Interviewer: The target is a YbjQ family protein from Micrococcales, possibly just one domain.

Target sequence: MSDQPAPQRGPDWRTAGWPIPVTTAFDFPDLEVRTTIGAVSGVYATSLGLARGVSASFSALARGEVVDMTALLAEARHHALQRVVGEAQRHGGNALLGVRFDSNEVGQGQIIEIHCYGTAVVVGARRP

Starting minibinder: SITVEELYRLVRNAAGVPEPRAEMVAGLKTFRARYKALGPSLPVSREGKILFAVGILVLGDDLPDVSDDEVRAARRYLRNQ

The predicted pose of the binder on its target:
């Protein structure tokens, strides 16, 4: 019943809490690309946020708690994607295709940049 | 899941930031003391063991009396992951 700006006909796993559909694939099975807007990118550049997450993991280790460093990286990627979604919407897009992530060290390895990029598009329901 | 190389990079980079470094050293000291006291009986996940081994390699110089054997054991553990 609920369509987010466009296509919410099945489970929301494709949006995963995003305001628009996001995929690493180059199409959506149940959506038609009407317009290709272009490449969009975003960077989450914070050594402090990641560094504090790492230090919290050592504190958790010391307390005998479960350590989940995979979740820390996933959170950083979430922030980078958040910026890419914003860029796509700013340019009139309602979906993102081909989403990719890279990470780079800047300087003497003191800063990690999480880069995210994809293709902003306008999608709609497939026509009969 | 995170690879050993990704984790090593994250830990090394975090160790370059003074406040997080101090907290990392404090946590590593505490865990190392527990590990020495309890040994194989200490319940710790694989990810926790990897974090410990990486911690020894990156922050070992900030700990008292880390031996060459400890460093070699950490390297050996990580190589087998």
């Amino acid at each position: 019943m609920s369509d987010q700006p466009a296509p919410q006909r099945g489970p929301d796993w494709r949006t995963a809490g995003w305001p628009i559909p996001v995929t690493t694939a180059f199409d959506f099975p149940d959506l038609e690309v009407r317009t290709t807007i272009g490449a969009v990118s975003g960077v989450y550049a914070t050594s402090l946020g990641l560094a504090r997450g790492v230090s919290a993991s050592f504190s958790a280790l010391a307390r005998g708690e479960v350590v989940d460093m995979t979740a820390l990286l996933a959170e950083a990627r979430h922030h980078a994607l958040q910026r890419v979604v914003g860029e796509a919407q700013r340019h009139g897009g309602n979906a993102l295709l081909g989403v990719r992530f890279d990470s780079n060290e800047v300087g003497q390895g003191q800063i990690i940049e999480i880069h995210c990029y994809g293709t902003a598009v306008v999608v709609g329901a497939r026509r009969p | 899941s995170i690879t050993v190389e990704e984790l090593y990079r994250l830990v090394r980079n975090a160790a370059g930031v003074p406040e997080p470094r101090a907290e990392m050293v404090a946590g590593l000291k505490t865990f190392r003391a527990r590990y020495k006291a309890l040994g194989p009986s200490l319940p710790v996940s694989r990810e926790g063991k990897i974090l410990f081994a990486v911690g020894i390699l990156v922050l070992g110089d900030d700990l008292p009396d880390v031996s060459d054997d400890e460093v070699r054991a950490a390297r050996r553990y990580l190589r087998n992951q």

Where is the site?

Designer: The binder's three helices meet a helical stretch around target Ala51, Val54, Phe58 and Leu61, a loop carrying Asp68 and Met69, and the strand around Ile112. All structures and outcomes here are computed, not measured.

Interviewer: Are the binder substitutions Leu10 to Ile and Met24 to Ile a predicted improvement?

Designer: No, roughly equal, so the starting design remains our template. Ile10 reaches target Leu50, while Ile24 covers target Val54, Ser55 and Phe58 as methionine does, suggesting either hydrophobic shape fits.

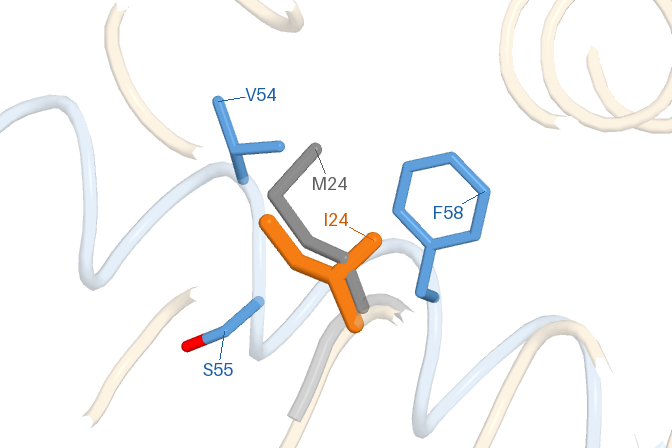
Met24 to Ile beside target Val54, Ser55 and Phe58, with the old side chain gray, the new orange and target residues blue. Only one of the repeated predictions is pictured each time, with dashes for its possible hydrogen bonds; the discussion ignores those that don't recur across predictions.

Interviewer: Would Leu51 to Lys with Phe52 to Ile be worth keeping?

Designer: No, predicted binding declines sharply, with no reliable placement. Leu51, in helix three, nestles against target Ser57, Phe58, Leu61 and Val67, whereas Phe52 is marginal. Burying a charge there is probably costly.

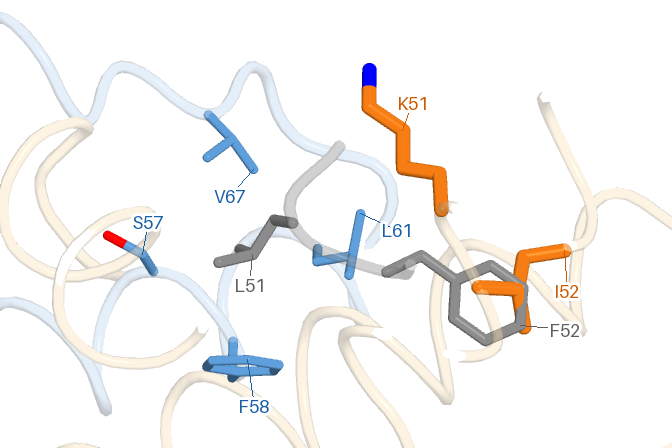
Leu51 to Lys and Phe52 to Ile, overlaid near target Phe58, Leu61 and Val67.

Interviewer: Do Ile2 to Tyr, Asn13 to Gln and Val44 to Thr tighten or loosen the modelled complex?

Designer: Neither, appreciably. Tyr2 extends from target Met69 to Leu73, and Gln13 trades target Ile112 for Tyr44 and a hydrogen bond to Thr46. Thr44 makes no lasting contact.

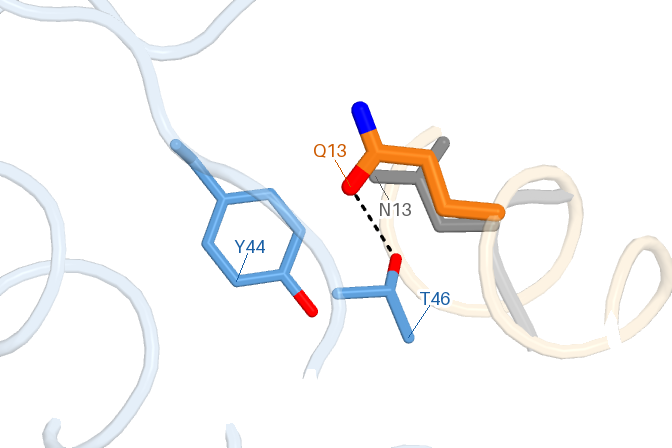
Asn13 to Gln near target Tyr44 and Thr46.

Interviewer: Is Leu7 to Lys with Glu23 to Leu a predicted improvement?

Designer: No, about level. Lys7 only grazes target Met69, and Leu23 rests on target Ser55 without glutamate's hydrogen bonds to Ser55 and Ser59. Those bonds seem dispensable.

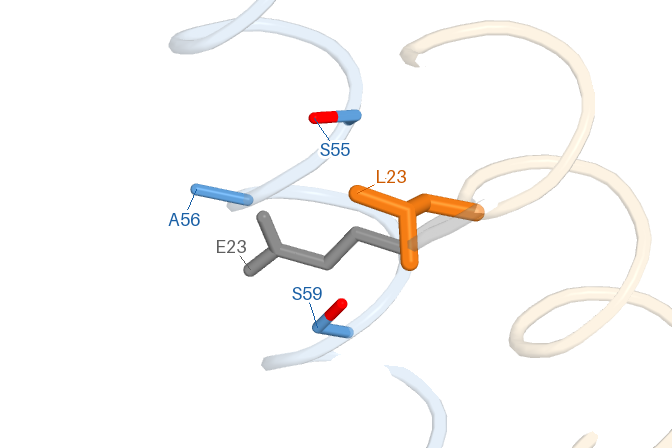
Glu23 to Leu near target Ser55 and Ser59.

Interviewer: Would Glu19 to Tyr, Pro20 to Ser and Glu47 to Leu be worth adopting?

Designer: No, predicted binding falls steeply and the placement becomes uncertain. In the template, Glu19 forms a salt bridge with target Arg52, Pro20 touches target Ala51, and Glu47 lies against target Asp68 and Met69. No single culprit can be identified.

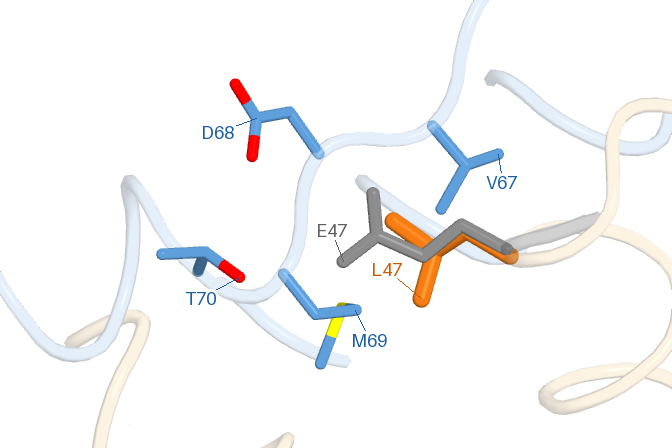
Glu47 to Leu, overlaid near target Asp68 and Met69.

Interviewer: Do Ser1 to Gln, Pro20 to Val and Thr30 to Glu tighten the modelled complex?

Designer: It is essentially unchanged. Gln1 stays peripheral, while Val20 and Glu30 preserve the contacts with target Ala51 and Ala62, respectively.

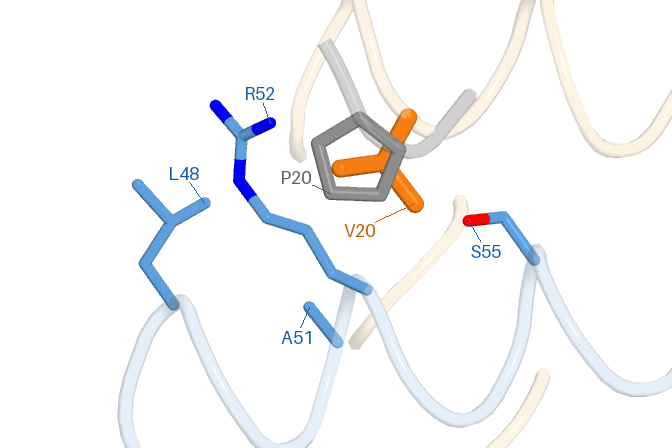
Pro20 to Val near target Ala51 and Arg52.

Interviewer: Is Leu7 to Ala with Glu23 to Arg a predicted improvement?

Designer: No, roughly equal. Ala7 still reaches target Met69. Arg23 gives up the serine hydrogen bonds and approaches the like-charged target Arg52, so this position appears forgiving.

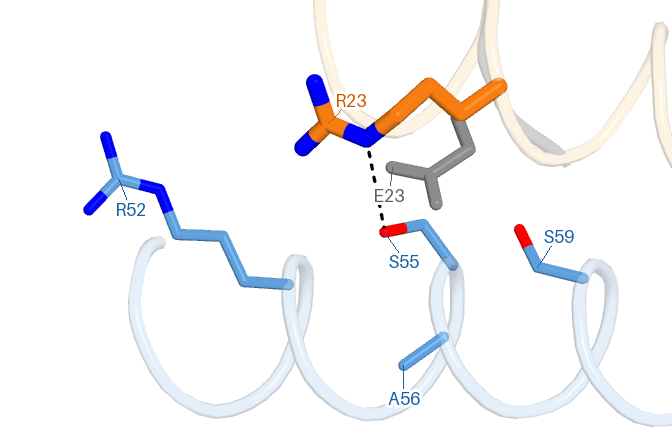
Glu23 to Arg near target Arg52, Ser55 and Ser59.

Interviewer: Would Ala14 to Leu, Pro20 to Val and Glu23 to Leu be worth keeping?

Designer: No, predicted binding declines. Leu14 adds target Ile112 to its Ala51 and Val54 contacts, but binder Arg12 loses its salt bridge to target Glu105. Val20 and Leu23 are tolerated in other rounds, so extra bulk at 14 is the likeliest cause.

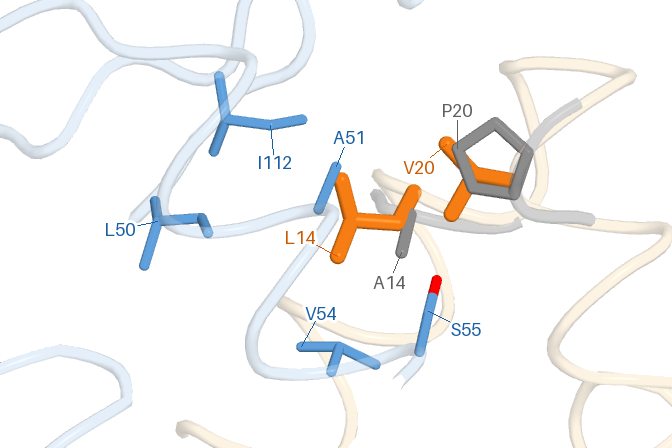
Ala14 to Leu and Pro20 to Val near target Ala51, Val54 and Ile112.

Interviewer: Do Gly16 to His and Arg34 to Asp tighten or loosen the modelled complex?

Designer: Neither, noticeably. His16 gains a contact with target Gly109, while Asp34 lacks arginine's hydrogen bond to the backbone of target Ala62.

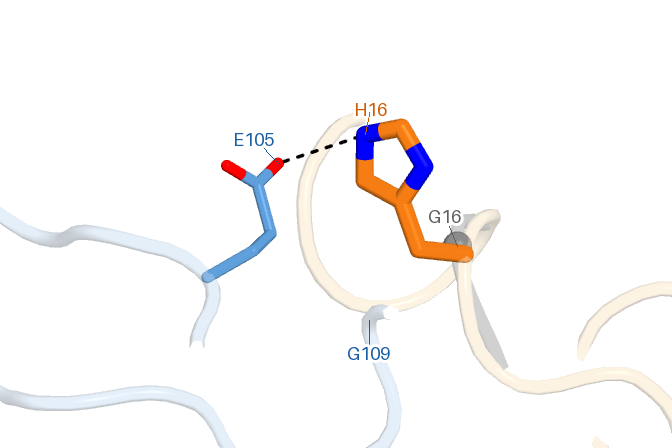
Gly16 to His near target Glu105 and Gly109.

Interviewer: Are Val17 to Ile, Glu23 to Met and Gly55 to Lys a predicted improvement?

Designer: No, a long step backward, without a trustworthy pose. Val17 normally touches target Ala51, and Gly55 lies just by target Phe58. Since position 23 accepts varied residues, I suspect crowding at one of those two, particularly by lysine.

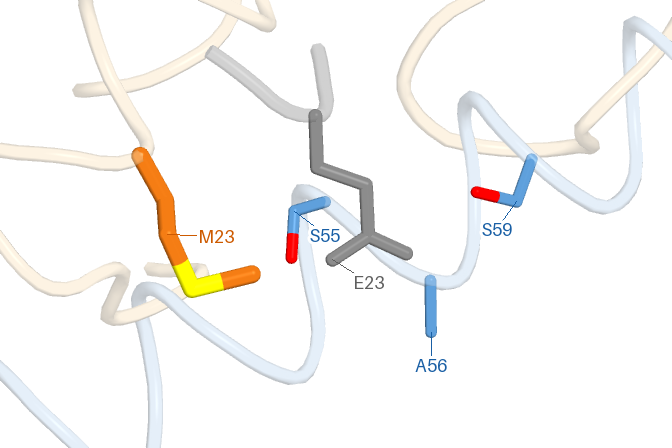
Glu23 to Met, overlaid near target Ser55 and Ser59.

Interviewer: Would Arg9 to Ser with Glu47 to Arg be worth keeping?

Designer: Yes, predicted binding improves, and this becomes the template. Position 9, in helix one, exchanges a salt bridge with target Glu105 for hydrogen bonds to target Tyr44 and Ile112, plus packing against Glu113 and Ile114. Arg47 turns a like-charge encounter with target Asp68 into a salt bridge. Closer approach to the strand and relieved repulsion may both contribute.

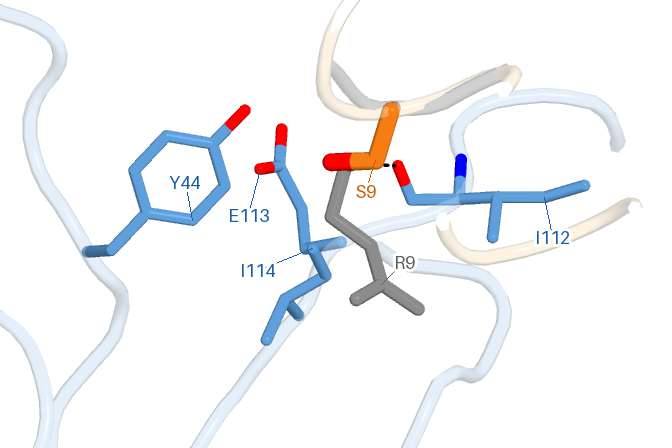
Arg9 to Ser near target Tyr44, Ile112, Glu113 and Ile114.

Interviewer: Do Tyr8 to Asn and Leu51 to Ile tighten or loosen the modelled complex?

Designer: They loosen it greatly, leaving no dependable pose. Asparagine removes the ring resting on target Ile112, and isoleucine's earlier branching may fit poorly beside target Phe58 and Leu61. Either could be responsible.

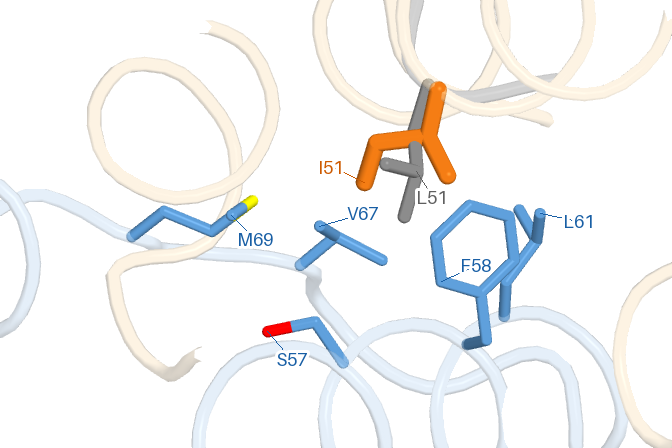
Leu51 to Ile, overlaid near target Phe58, Leu61 and Val67.

Interviewer: Are Leu7 to Val, Glu23 to Ala and Arg34 to Ala a predicted improvement?

Designer: No, far worse, with no clear placement. The original side chains touch target Met69, Ser55 and Ala62, respectively. Each position tolerates other substitutions, so those contacts don't readily explain it.

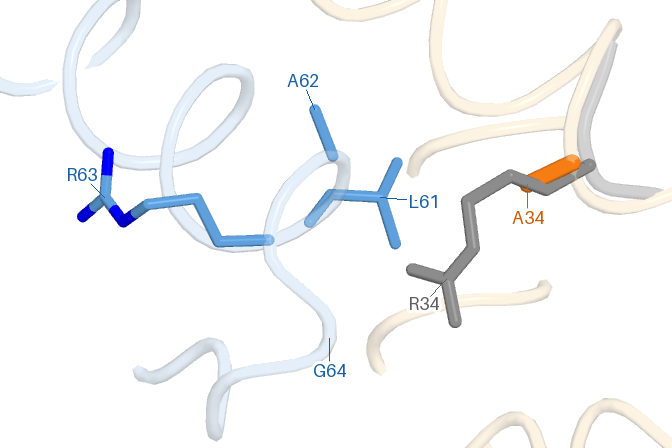
Arg34 to Ala, overlaid near target Ala62 and Arg63.

Interviewer: Would Glu5 to Pro with Arg34 to Lys be worth adopting?

Designer: Not especially; predicted binding barely changes. Position 5 shifts from target Ile112 to Ser103, and lysine, also a hydrogen-bond donor, keeps the bond to target Ala62.

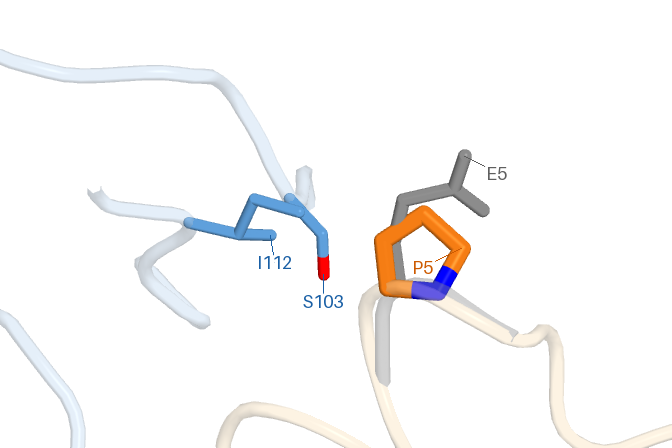
Glu5 to Pro near target Ser103 and Ile112.

Interviewer: Do Ser9 to Arg, Asn13 to Phe and Lys29 to Arg tighten or loosen the modelled complex?

Designer: They loosen it. Arg9 leaves target Tyr44 and Ile114 for Ser103 and Glu105. Phe13 finds new neighbours, including target Ile111 and Ile112, but forfeits asparagine's hydrogen bond to Tyr44. Position 29 stays clear. Bulk at 9 and 13 may unseat helix one.

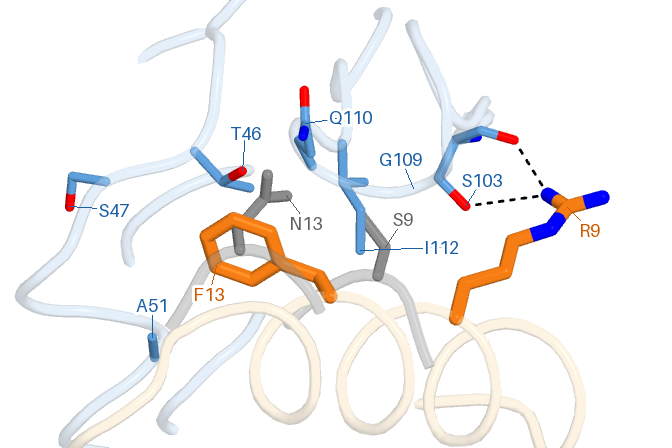
Ser9 to Arg and Asn13 to Phe near target Thr46, Ser103 and Ile112.

Interviewer: Are Leu7 to Ala, Leu28 to Ala and Arg47 to Leu a predicted improvement?

Designer: Yes, and all three enter the template. Ala7 releases target Met69, which binder Ile2 and Leu51 now reach, and Ala28 still touches target Phe58. Leu47 swaps the salt bridge for packing along target Val67, Asp68 and Met69. The gain may reflect better hydrophobic packing around that loop. It also suggests Leu47 alone doesn't explain the earlier setback involving it, though the background differs.

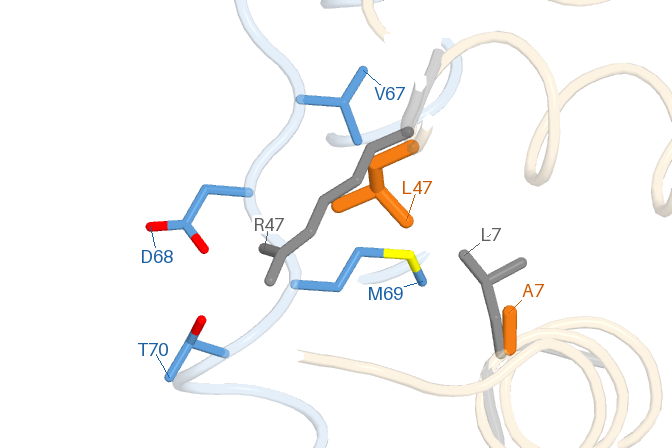
Arg47 to Leu and Leu7 to Ala near target Val67, Asp68 and Met69.

Interviewer: Would Pro20 to Gln with Arg34 to Leu be worth keeping?

Designer: No, predicted binding drops heavily and the binder shifts. Gln20 loses proline's contacts with target Leu48, Ala51 and Arg52, and Leu34 loses the bond to target Ala62. Given the earlier valine and serine variants, position 20 may need a compact nonpolar residue.

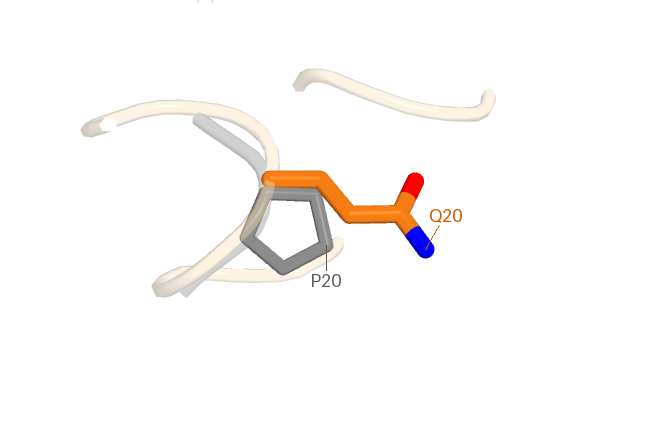
Pro20 to Gln, with no target residue close enough to draw.

Interviewer: Do Glu5 to Trp and Asn13 to Tyr tighten or loosen the modelled complex?

Designer: They loosen it considerably. Trp5 moves from target Ser103 and Ile112 to Ile111, and Tyr13 lacks asparagine's hydrogen bonds to target Tyr44 and Glu113. Binder Ser9 and Leu10 both lose target Ile114, suggesting the rings displace helix one.

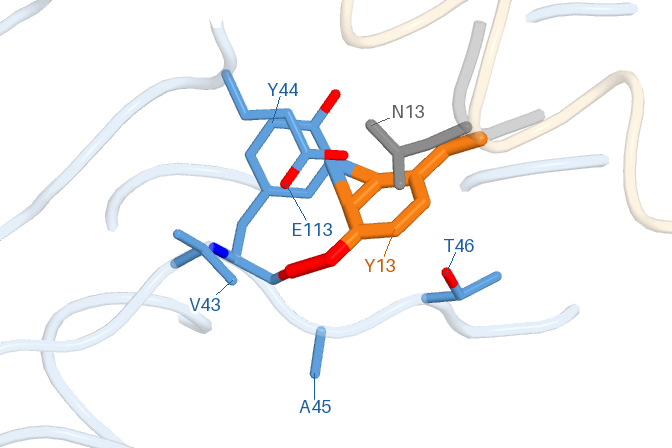
Asn13 to Tyr near target Tyr44, Thr46 and Glu113.

Interviewer: Are Glu6 to Gln, Phe31 to Leu and Phe52 to Pro a predicted improvement?

Designer: No, a large step backward, with no credible pose. Glutamine cannot keep Glu6's salt bridge to target Arg77, leucine offers target Leu61 less surface, and proline may break helix three. Their effects can't be separated.

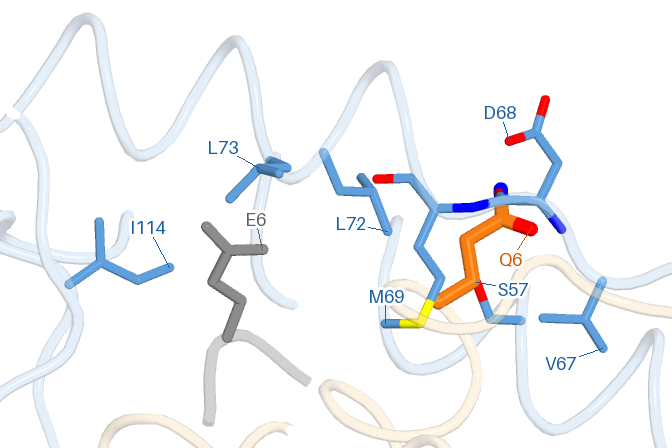
Glu6 to Gln, overlaid near target Leu73 and Ile114.

Interviewer: Which design comes out best?

Designer: The one carrying Ala7, Ser9, Ala28 and Leu47, predicted to bind far better than the start, with a confidently modelled interface.

Its sequence: SITVEEAYSLVRNAAGVPEPRAEMVAGAKTFRARYKALGPSLPVSRLGKILFAVGILVLGDDLPDVSDDEVRAARRYLRNQ

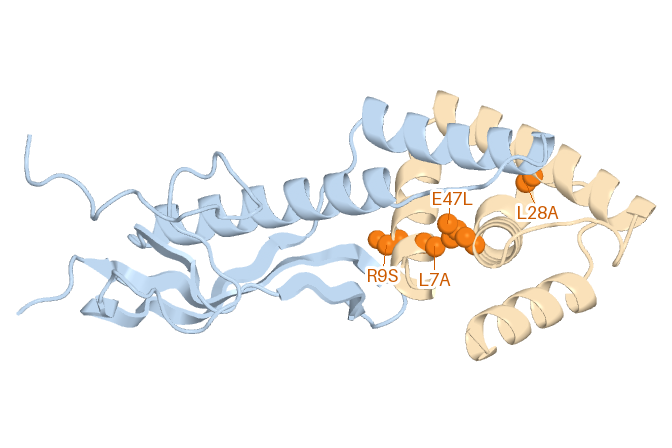
The final complex, with the target pale blue, the binder pale orange and the substituted side chains as orange spheres.

Interviewer: What does this target want from a binder?

Designer: The predictions favor a hydrophobic core, with binder Met24, Phe31, Leu47 and Leu51 covering target Phe58, Leu61 and the Met69 loop. Along the target strand, they favor small Ser9 and polar Asn13, with room-sparing Ala14 against target Val54 and compact, nonpolar Pro20 against target Ala51. Binder Glu6 and Glu19 complement target Arg77 and Arg52.

They argue against bulk at 9 and 14, aromatic rings at 13, polar residues at 20, an acid facing target Asp68, and replacing Leu51 or helix three's Phe52 and Gly55. Because every round combines substitutions, these preferences remain inferences.